Client: Which surface of the target does this nanobody cover?

Consultant: It covers a patch of bacterial acetaldehyde dehydrogenase made mostly of loops, with some strand and helix, where aromatic and charged side chains lie close together. Every structure and binding verdict here comes from computation, and none from experiment.

Client: Here is the target sequence: MADRKERVVATPAALALIEEIRAEHGDVLFHQSGGCCDGSVPMCYPAGEFRIGDNDILLGMAGGVPVYIGAAQGELWAHTQLILDAAPGRGGTFSLDNGRGTRFVTRGRVFTD

And here is the starting nanobody: DVQLVESGGGLVQPGGSLRLSCAASGFTSDIYLLGWFRQAPGKEREFIGSISVLRGRPFYAVSEKGRFTISRDNSKNTLYLQMNSLRPEDTAVYYCAAADRSSSGPVTNYWGQGTLVTVSS

The two are predicted to dock like this:
Amino acid sequence: MADRKERVVATPAALALIEEIRAEHGDVLFHQSGGCCDGSVPMCYPAGEFRIGDNDILLGMAGGVPVYIGAAQGELWAHTQLILDAAPGRGGTFSLDNGRGTRFVTRGRVFTD
Amino acid sequence: DVQLVESGGGLVQPGGSLRLSCAASGFTSDIYLLGWFRQAPGKEREFIGSISVLRGRPFYAVSEKGRFTISRDNSKNTLYLQMNSLRPEDTAVYYCAAADRSSSGPVTNYWGQGTLVTVSS
């Protein structure tokens, strides 16, 4: 759904991958990468190990997991719902999905006013 | 600038052990993760594991079978990879890497030059 109350949603595939990673690593968070080395992808980090800065915002929750984004990049997503999905592939370099055969991906859906 | 220099690679017999070191310089408070990767001939670079700078907790790739241990010496800014029960398929160039993030900016990855580990009779 493209309801503005749900800035972030997750597909069943992403929810399944989240549960696998939480079973192995405990609590996690997502940070939507701004692009440099890993591209614009959702990065999955152990909770408390990735420093959330003063200019990060909490975009929403996916499967009980907080999803953060930098405020400037969040403005680019102001009219678009972030859909956390999973697809075959290799995850971002330091992301906990790296090397699993299935990785997190970000899809977008324009909000309906 | 962050610089990472691996050492400790070499020739080792199957079943042997080797300890790799990664000397980090130019560290700022913005480095969040340090990690080990490897690339065998003709294969993609493989994630081995990482350790957080903040808490020093290691995290290992799902494929890791417990033969490798990651640790860090905060006083010397040195990352270690202890490799035990080595097998010929562990032959690869081993890379140290760091994830750095300046003031909620983009994450930048830094890489060492690599150190070769050859496991052979």
């Amino acid at each position: 759904m493209a309801d503005r109350k749900e800035r972030v949603v997750a597909t069943p595939a992403a929810l399944a991958l989240i549960e696998e990673i939480r079973a192995e690593h405990g609590d996690v968070l997502f940070h939507q990468s701004g692009g440099c080395c890993d591209g614009s992808v959702p990065m999955c980090y152990p909770a408390g190990e990735f420093r959330i800065g003063d200019n990060d915002i909490l975009l929403g929750m996916a499967g009980g997991v907080p999803v953060y984004i930098g405020a400037a990049q969040g403005e680019l997503w102001a009219h678009t719902q972030l859909i956390l999905d999973a697809a075959p592939g290799r995850g971002g370099t330091f992301s906990l999905d790296n090397g699993r055969g299935t990785r997190f991906v970000t899809r977008g859906r324009v909000f309906t006013d | 600038d962050v610089q990472l220099v691996e050492s400790g690679g070499g020739l080792v017999q199957p079943g042997g052990s080797l300890r790799l070191s990664c000397a980090a310089s130019g560290f700022t408070s913005d480095i969040y993760l340090l990690g080990w990767f490897r690339q065998a001939p003709g294969k993609e670079r493989e994630f081995i594991g990482s350790i957080s700078v903040l808490r020093g907790r290691p995290f290992y790739a799902v494929s890791e079978k417990g033969r490798f241990t990651i640790s860090r010496d905060n006083s010397k800014n040195t990352l270690y990879l202890q490799m035990n029960s080595l097998r010929p398929e562990d032959t690869a160039v081993y890379y140290c890497a760091a994830a750095d993030r300046s003031s909620s900016g983009p994450v930048t990855n830094y890489w060492g030059q690599g150190t070769l580990v050859t496991v052979s009779s």

Numbering runs sequentially along each chain, without an antibody scheme. What happens with Arg101Ser in the binder?

Consultant: Arg101, in CDR3, forms a salt bridge with target Asp56, hydrogen-bonds to His31 and the backbone of Arg51, and rests against Phe50. With serine, predicted affinity decreases sharply, so arginine stays. No reliable bound arrangement emerges, probably because a short, neutral side chain cannot replace those interactions.

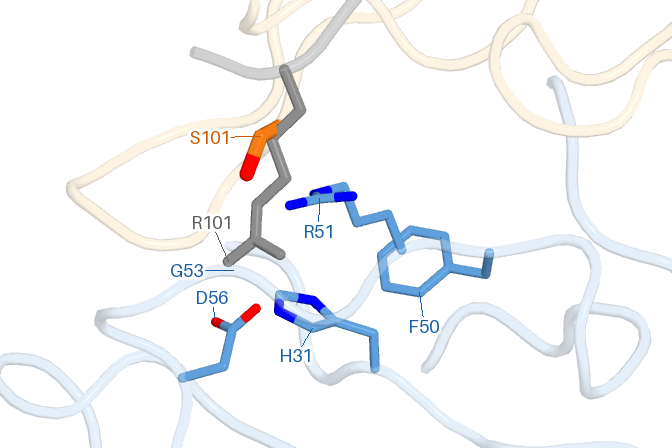
Arg101Ser is shown with the old side chain in gray, the new one in orange, and target His31, Phe50, Arg51 and Asp56 in blue. Each close-up shows one of several predicted models, with close polar atoms joined by dashes; a bond that most other predictions lack is treated as absent in the text.

Client: What about Leu33Phe in CDR1?

Consultant: Leu33 lies against target Tyr45 and Phe94. The variant outperforms the start in silico and becomes the best design so far. Phenylalanine keeps both contacts and adds target Pro46 and Glu49, suggesting that its broad ring fills this partly aromatic surface more completely.

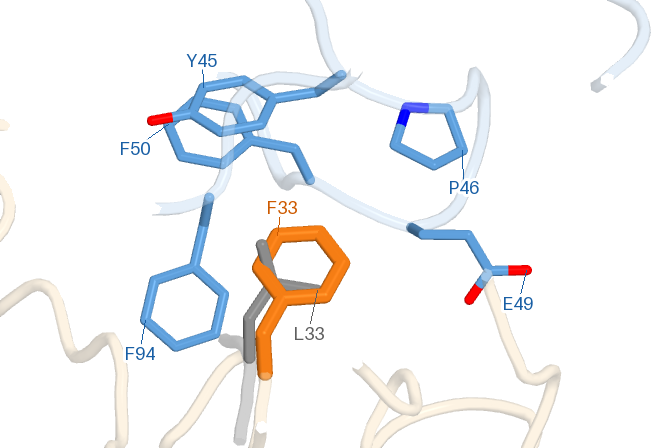
Leu33Phe is shown with target Tyr45, Pro46, Glu49 and Phe94.

Client: Building on that, how does Leu54Tyr/Ala97Leu fare?

Consultant: Leu54 in CDR2 only grazes target Gly48, Glu49 and Arg51, while Ala97 in CDR3 sits against target Phe94. This variant is expected to be a much weaker binder and is dropped. It has no dependable placement on the target. Leucine may crowd Phe94, but the step cannot separate the two substitutions.

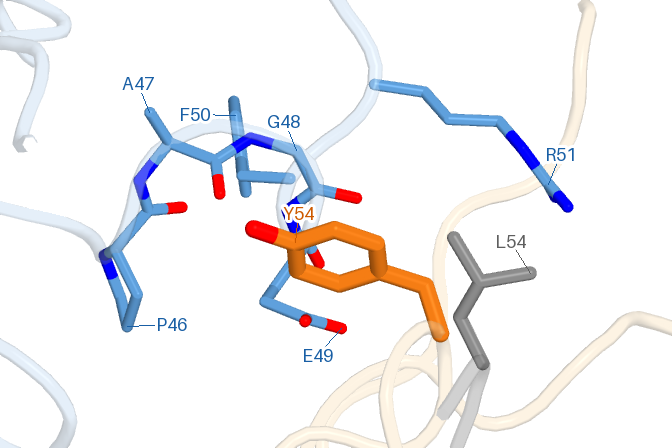
Leu54Tyr is overlaid on the earlier design's pose, near target Gly48, Glu49 and Arg51.

Client: And Ala98Pro in CDR3?

Consultant: Ala98 has only marginal contact with target Phe94. Predicted affinity decreases steeply, and alanine is retained. The complex cannot be modelled with confidence. Since there is little contact to lose, proline probably disturbs the base of the loop by restricting the backbone and removing its amide hydrogen.

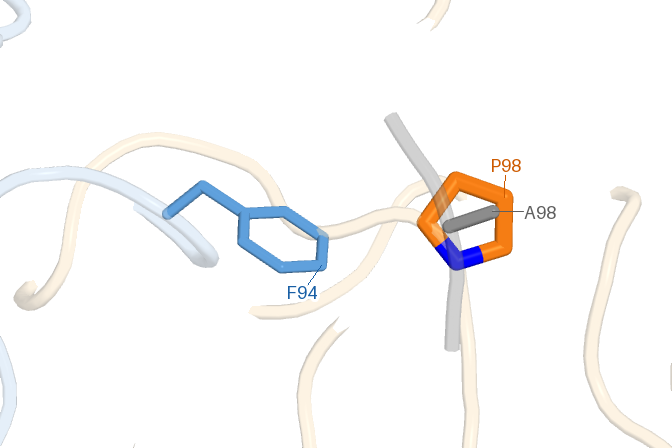
Ala98Pro is overlaid on the earlier design's pose, beside target Phe94.

Client: What does Ala98Leu do at the same position?

Consultant: It replaces that same alanine at the edge of target Phe94. Predicted affinity is essentially unchanged, so it is not carried forward. Leucine also just brushes Phe94, and elsewhere binder Glu44 gains packing against target Arg90. Bulk seems acceptable here, which supports a backbone explanation for proline.

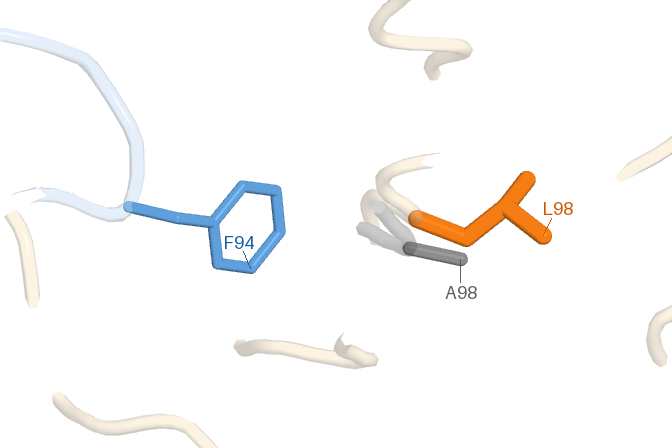
Ala98Leu is shown beside target Phe94.

Client: How about Tyr32Leu/Pro106Arg?

Consultant: Tyr32 in CDR1 leans on target Phe50 and Arg51, while Pro106 in CDR3 has no lasting contact. Predicted affinity increases, and both substitutions join Phe33 in the best design so far. Leu32 keeps only the Phe50 contact, and Arg106 skims target Ser33, Gly34 and Gly35. These contacts do not readily explain the gain, and neither substitution can be credited alone.

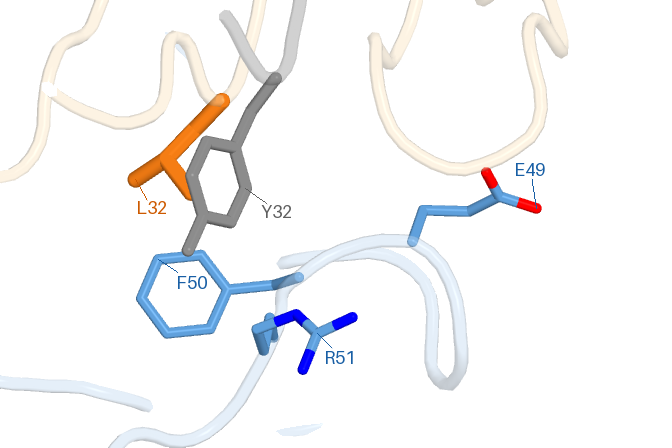
Tyr32Leu is shown with target Glu49, Phe50 and Arg51.

Client: What comes of Arg57Gly in CDR2?

Consultant: Arg57 hydrogen-bonds to the backbone of target His25 and lies along Glu49. The glycine variant underperforms by a wide margin in silico and is set aside. Gly57 makes no consistent contact. The likely cost is the loss of a long, positive side chain beside an acidic residue, perhaps along with a looser loop.

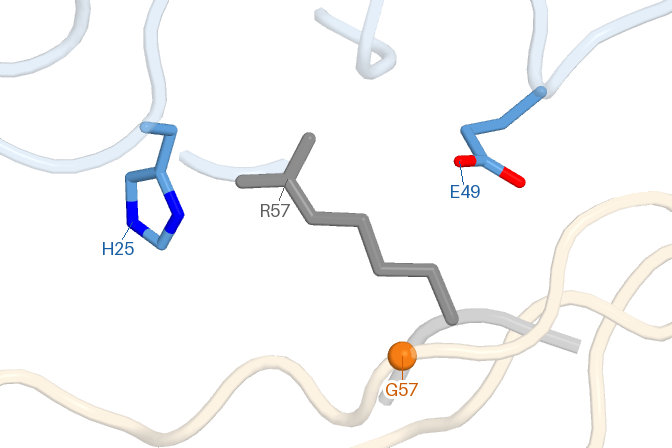
Arg57Gly is shown with target His25 and Glu49.

Client: And next door, Gly56Arg?

Consultant: Gly56 scarcely reaches target Glu49. The variant is expected to bind about as well as the best design so far, which keeps its glycine. Arg56 finds no stable partner, which may be why the charge adds nothing. Elsewhere, binder Phe33, Glu44 and Arg106 pick up packing against target Pro46, Arg90 and Gly34, respectively, so the Pro46 contact evidently comes and goes between models.

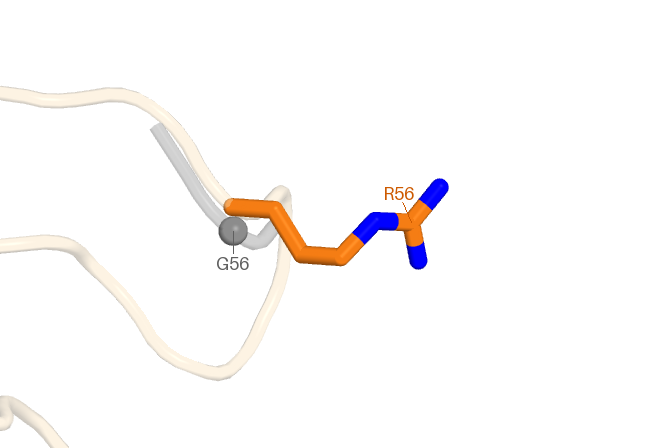
Gly56Arg is shown with no target residue close enough to draw.

Client: What happens with Gly35Ile/Ser52Arg?

Consultant: Gly35 in CDR1 lightly touches target Phe94, and Ser52 in CDR2 nestles against target Glu49 and hydrogen-bonds to it. A large decrease in predicted affinity rules the pair out. No trustworthy binding mode is found. Both substitutions put large side chains in place of small ones, so crowding is plausible, but either could be responsible.

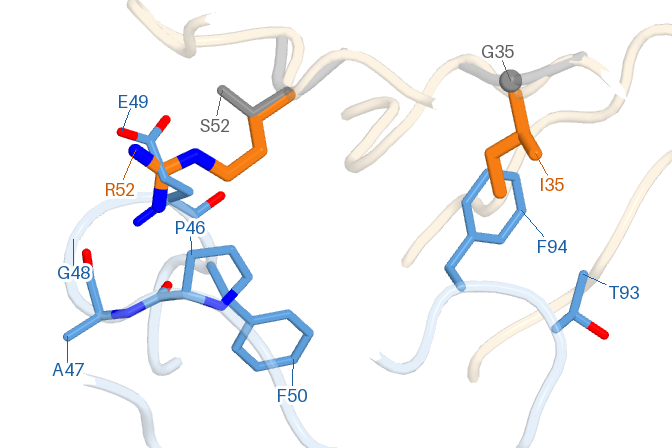
Gly35Ile/Ser52Arg is overlaid on the earlier design's pose, with target residues including Glu49, Thr93 and Phe94.

Client: Back in CDR3, what about Arg101Thr?

Consultant: In the best design so far, Arg101 still bonds to target His31, Asp56 and the Arg51 backbone. The threonine variant is expected to be a weaker binder, so arginine remains. Thr101 holds no persistent contact. Like serine, it presumably lacks the reach and charge to pair with Asp56.

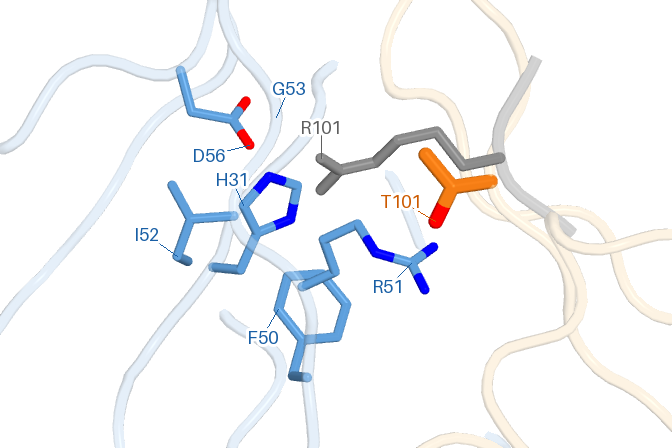
Arg101Thr is shown with target His31, Phe50, Arg51 and Asp56.

Client: How does Asn109Tyr compare?

Consultant: Asn109 in CDR3 hydrogen-bonds to target Asp38 and Thr93 and sits against Thr93 and Phe94. Tyrosine underperforms in silico and is not kept. It contacts target Cys37, Asp38, Thr93 and Phe94 and still bonds to Asp38, but the Thr93 hydrogen bond disappears, as does one from the backbone of binder Arg45 to target Arg90. The extra packing apparently fails to repay those losses.

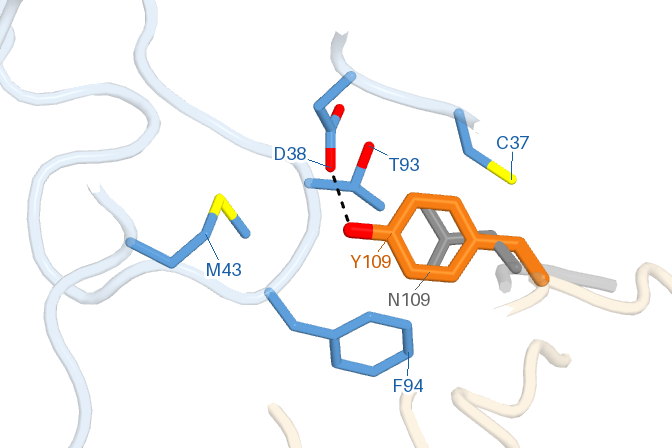
Asn109Tyr is shown with target Cys37, Asp38, Thr93 and Phe94.

Client: What does Pro58Thr do?

Consultant: Pro58 in CDR2 has no regular contact with the target. Predicted affinity increases, making this the best design so far. Thr58 has no regular contact either, but its surroundings change. Binder Arg55 gains a salt bridge and a backbone hydrogen bond with target Glu49, while binder Leu54 and Phe59 lose their packing there. Binder Phe33 trades a contact with target Phe50 for one with Pro46. Removing proline may let the loop settle more favorably around Glu49.

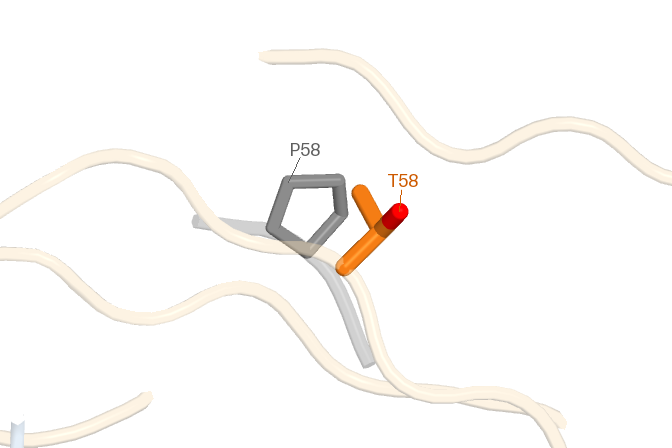
Pro58Thr is shown with no target residue near enough to draw.

Client: And Arg101Lys on that background?

Consultant: Arg101 engages target His31, Phe50, Arg51 and Asp56, as at the start. The two designs perform about equally in silico, and arginine stays. Lysine loses the His31 hydrogen bond but preserves the rest, while binder Asp30 gains a salt bridge with target Arg51. Taken with serine and threonine, this suggests that length and positive charge are what matter.

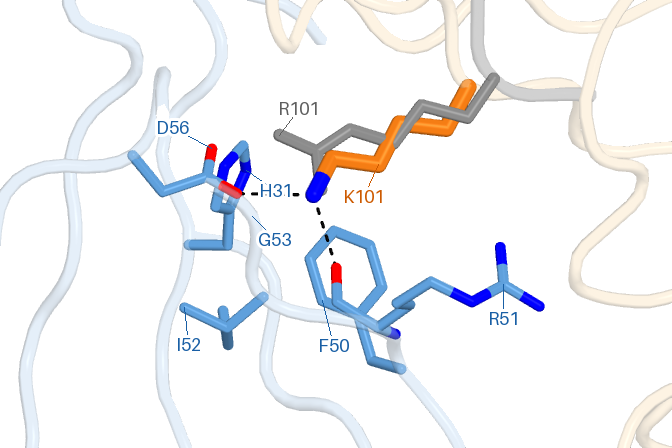
Arg101Lys is shown with target His31, Phe50, Arg51 and Asp56.

Client: What about Ala98His?

Consultant: Ala98 still only skirts target Phe94. Predicted affinity holds roughly level, and the substitution is not adopted. Histidine makes the same faint contact. As with leucine, the side chain seems to contribute little to the interface.

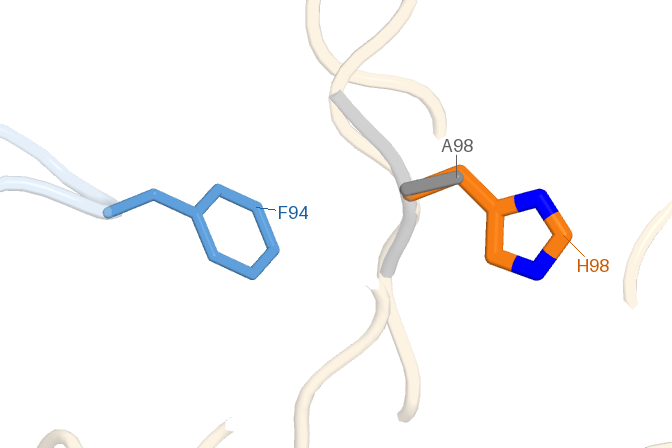
Ala98His is shown beside target Phe94.

Client: How does Phe33Val fare?

Consultant: Phe33 spans target Tyr45, Pro46, Glu49 and Phe94. With valine, the design is expected to be a far weaker binder, so the ring stays. Val33 reaches only Phe94. Binder Arg55 also loses its salt bridge, and binder Phe47 and Val107 lose contact with target Asn98 and Phe50, respectively, although binder Leu54 gains packing against Glu49. Phenylalanine probably beats both leucine and valine because it covers more of this surface.

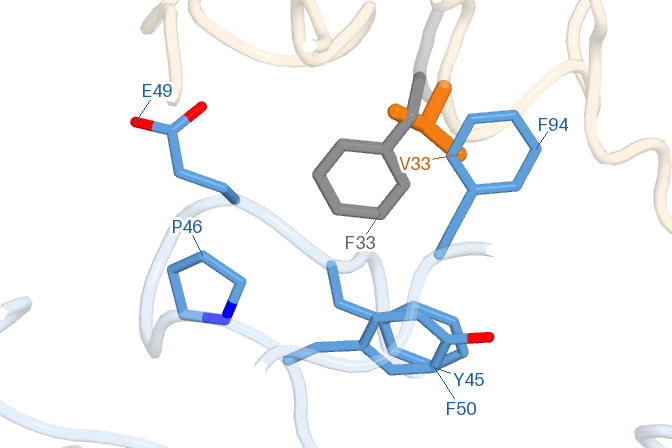
Phe33Val is shown with target Tyr45, Pro46, Glu49 and Phe94.

Client: And Asp30Ala in CDR1?

Consultant: Asp30 has no stable contact in the best design so far, though it pairs with target Arg51 in the starting design. Predicted affinity hardly moves, and aspartate is retained. Ala30 has no partner either, suggesting that this intermittent salt bridge contributes little.

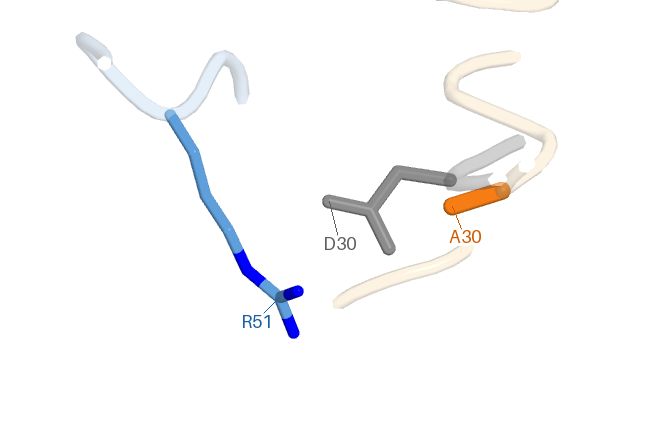
Asp30Ala is shown near target Arg51.

Client: What happens with Leu54Arg?

Consultant: Leu54 just brushes target Gly48 and Glu49. This step is about even in silico, so leucine stays. Arg54 hydrogen-bonds to the Gly48 backbone, and the salt bridge between binder Asp30 and target Arg51 returns. Such bonds at the rim may gain little over bonds to water.

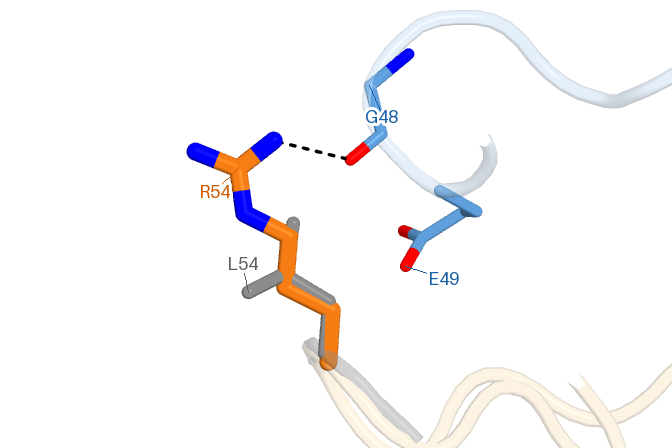
Leu54Arg is shown with target Gly48 and Glu49.

Client: Which design ranks highest overall?

Consultant: The one carrying Tyr32Leu/Leu33Phe/Pro58Thr/Pro106Arg. It is expected to be a much stronger binder than the start, and its interface is modelled with confidence.

Its sequence is: DVQLVESGGGLVQPGGSLRLSCAASGFTSDILFLGWFRQAPGKEREFIGSISVLRGRTFYAVSEKGRFTISRDNSKNTLYLQMNSLRPEDTAVYYCAAADRSSSGRVTNYWGQGTLVTVSS

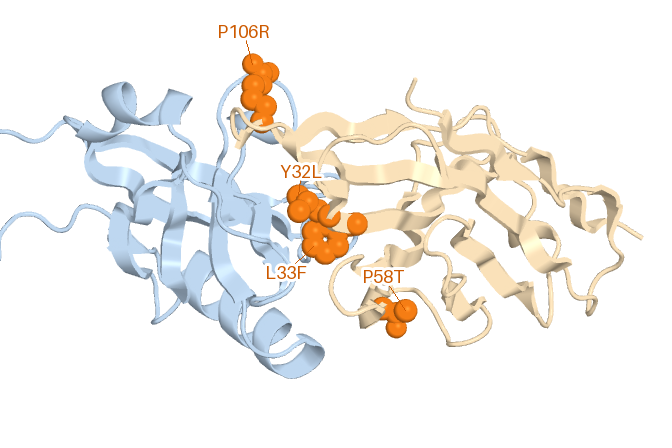
The whole final complex is shown with the target in pale blue, the binder in pale orange, and side chains that differ from the start as orange spheres.

Client: So what does this target want from a binder?

Consultant: The predictions favor a broad aromatic side chain at binder position 33, covering target Tyr45, Pro46, Glu49 and Phe94, and a long, positive one at 101, arginine or lysine, reaching target Asp56. They prefer asparagine to tyrosine at 109, where it bonds to both target Asp38 and Thr93. In CDR2 they favor Arg57 against target His25 and Glu49, and threonine over proline at 58, possibly because it helps binder Arg55 pair with Glu49. Binder Leu32 and Arg106 are supported only as a pair.

They argue against short side chains at binder positions 33, 57 and 101, and against proline at 98. Bulk at 35, 52 and 97, near target Phe94 and Glu49, also looks risky, although that evidence comes only from paired substitutions. Alanine at 30, arginine at 54 or 56, and leucine or histidine at 98 are tolerated but bring no predicted gain.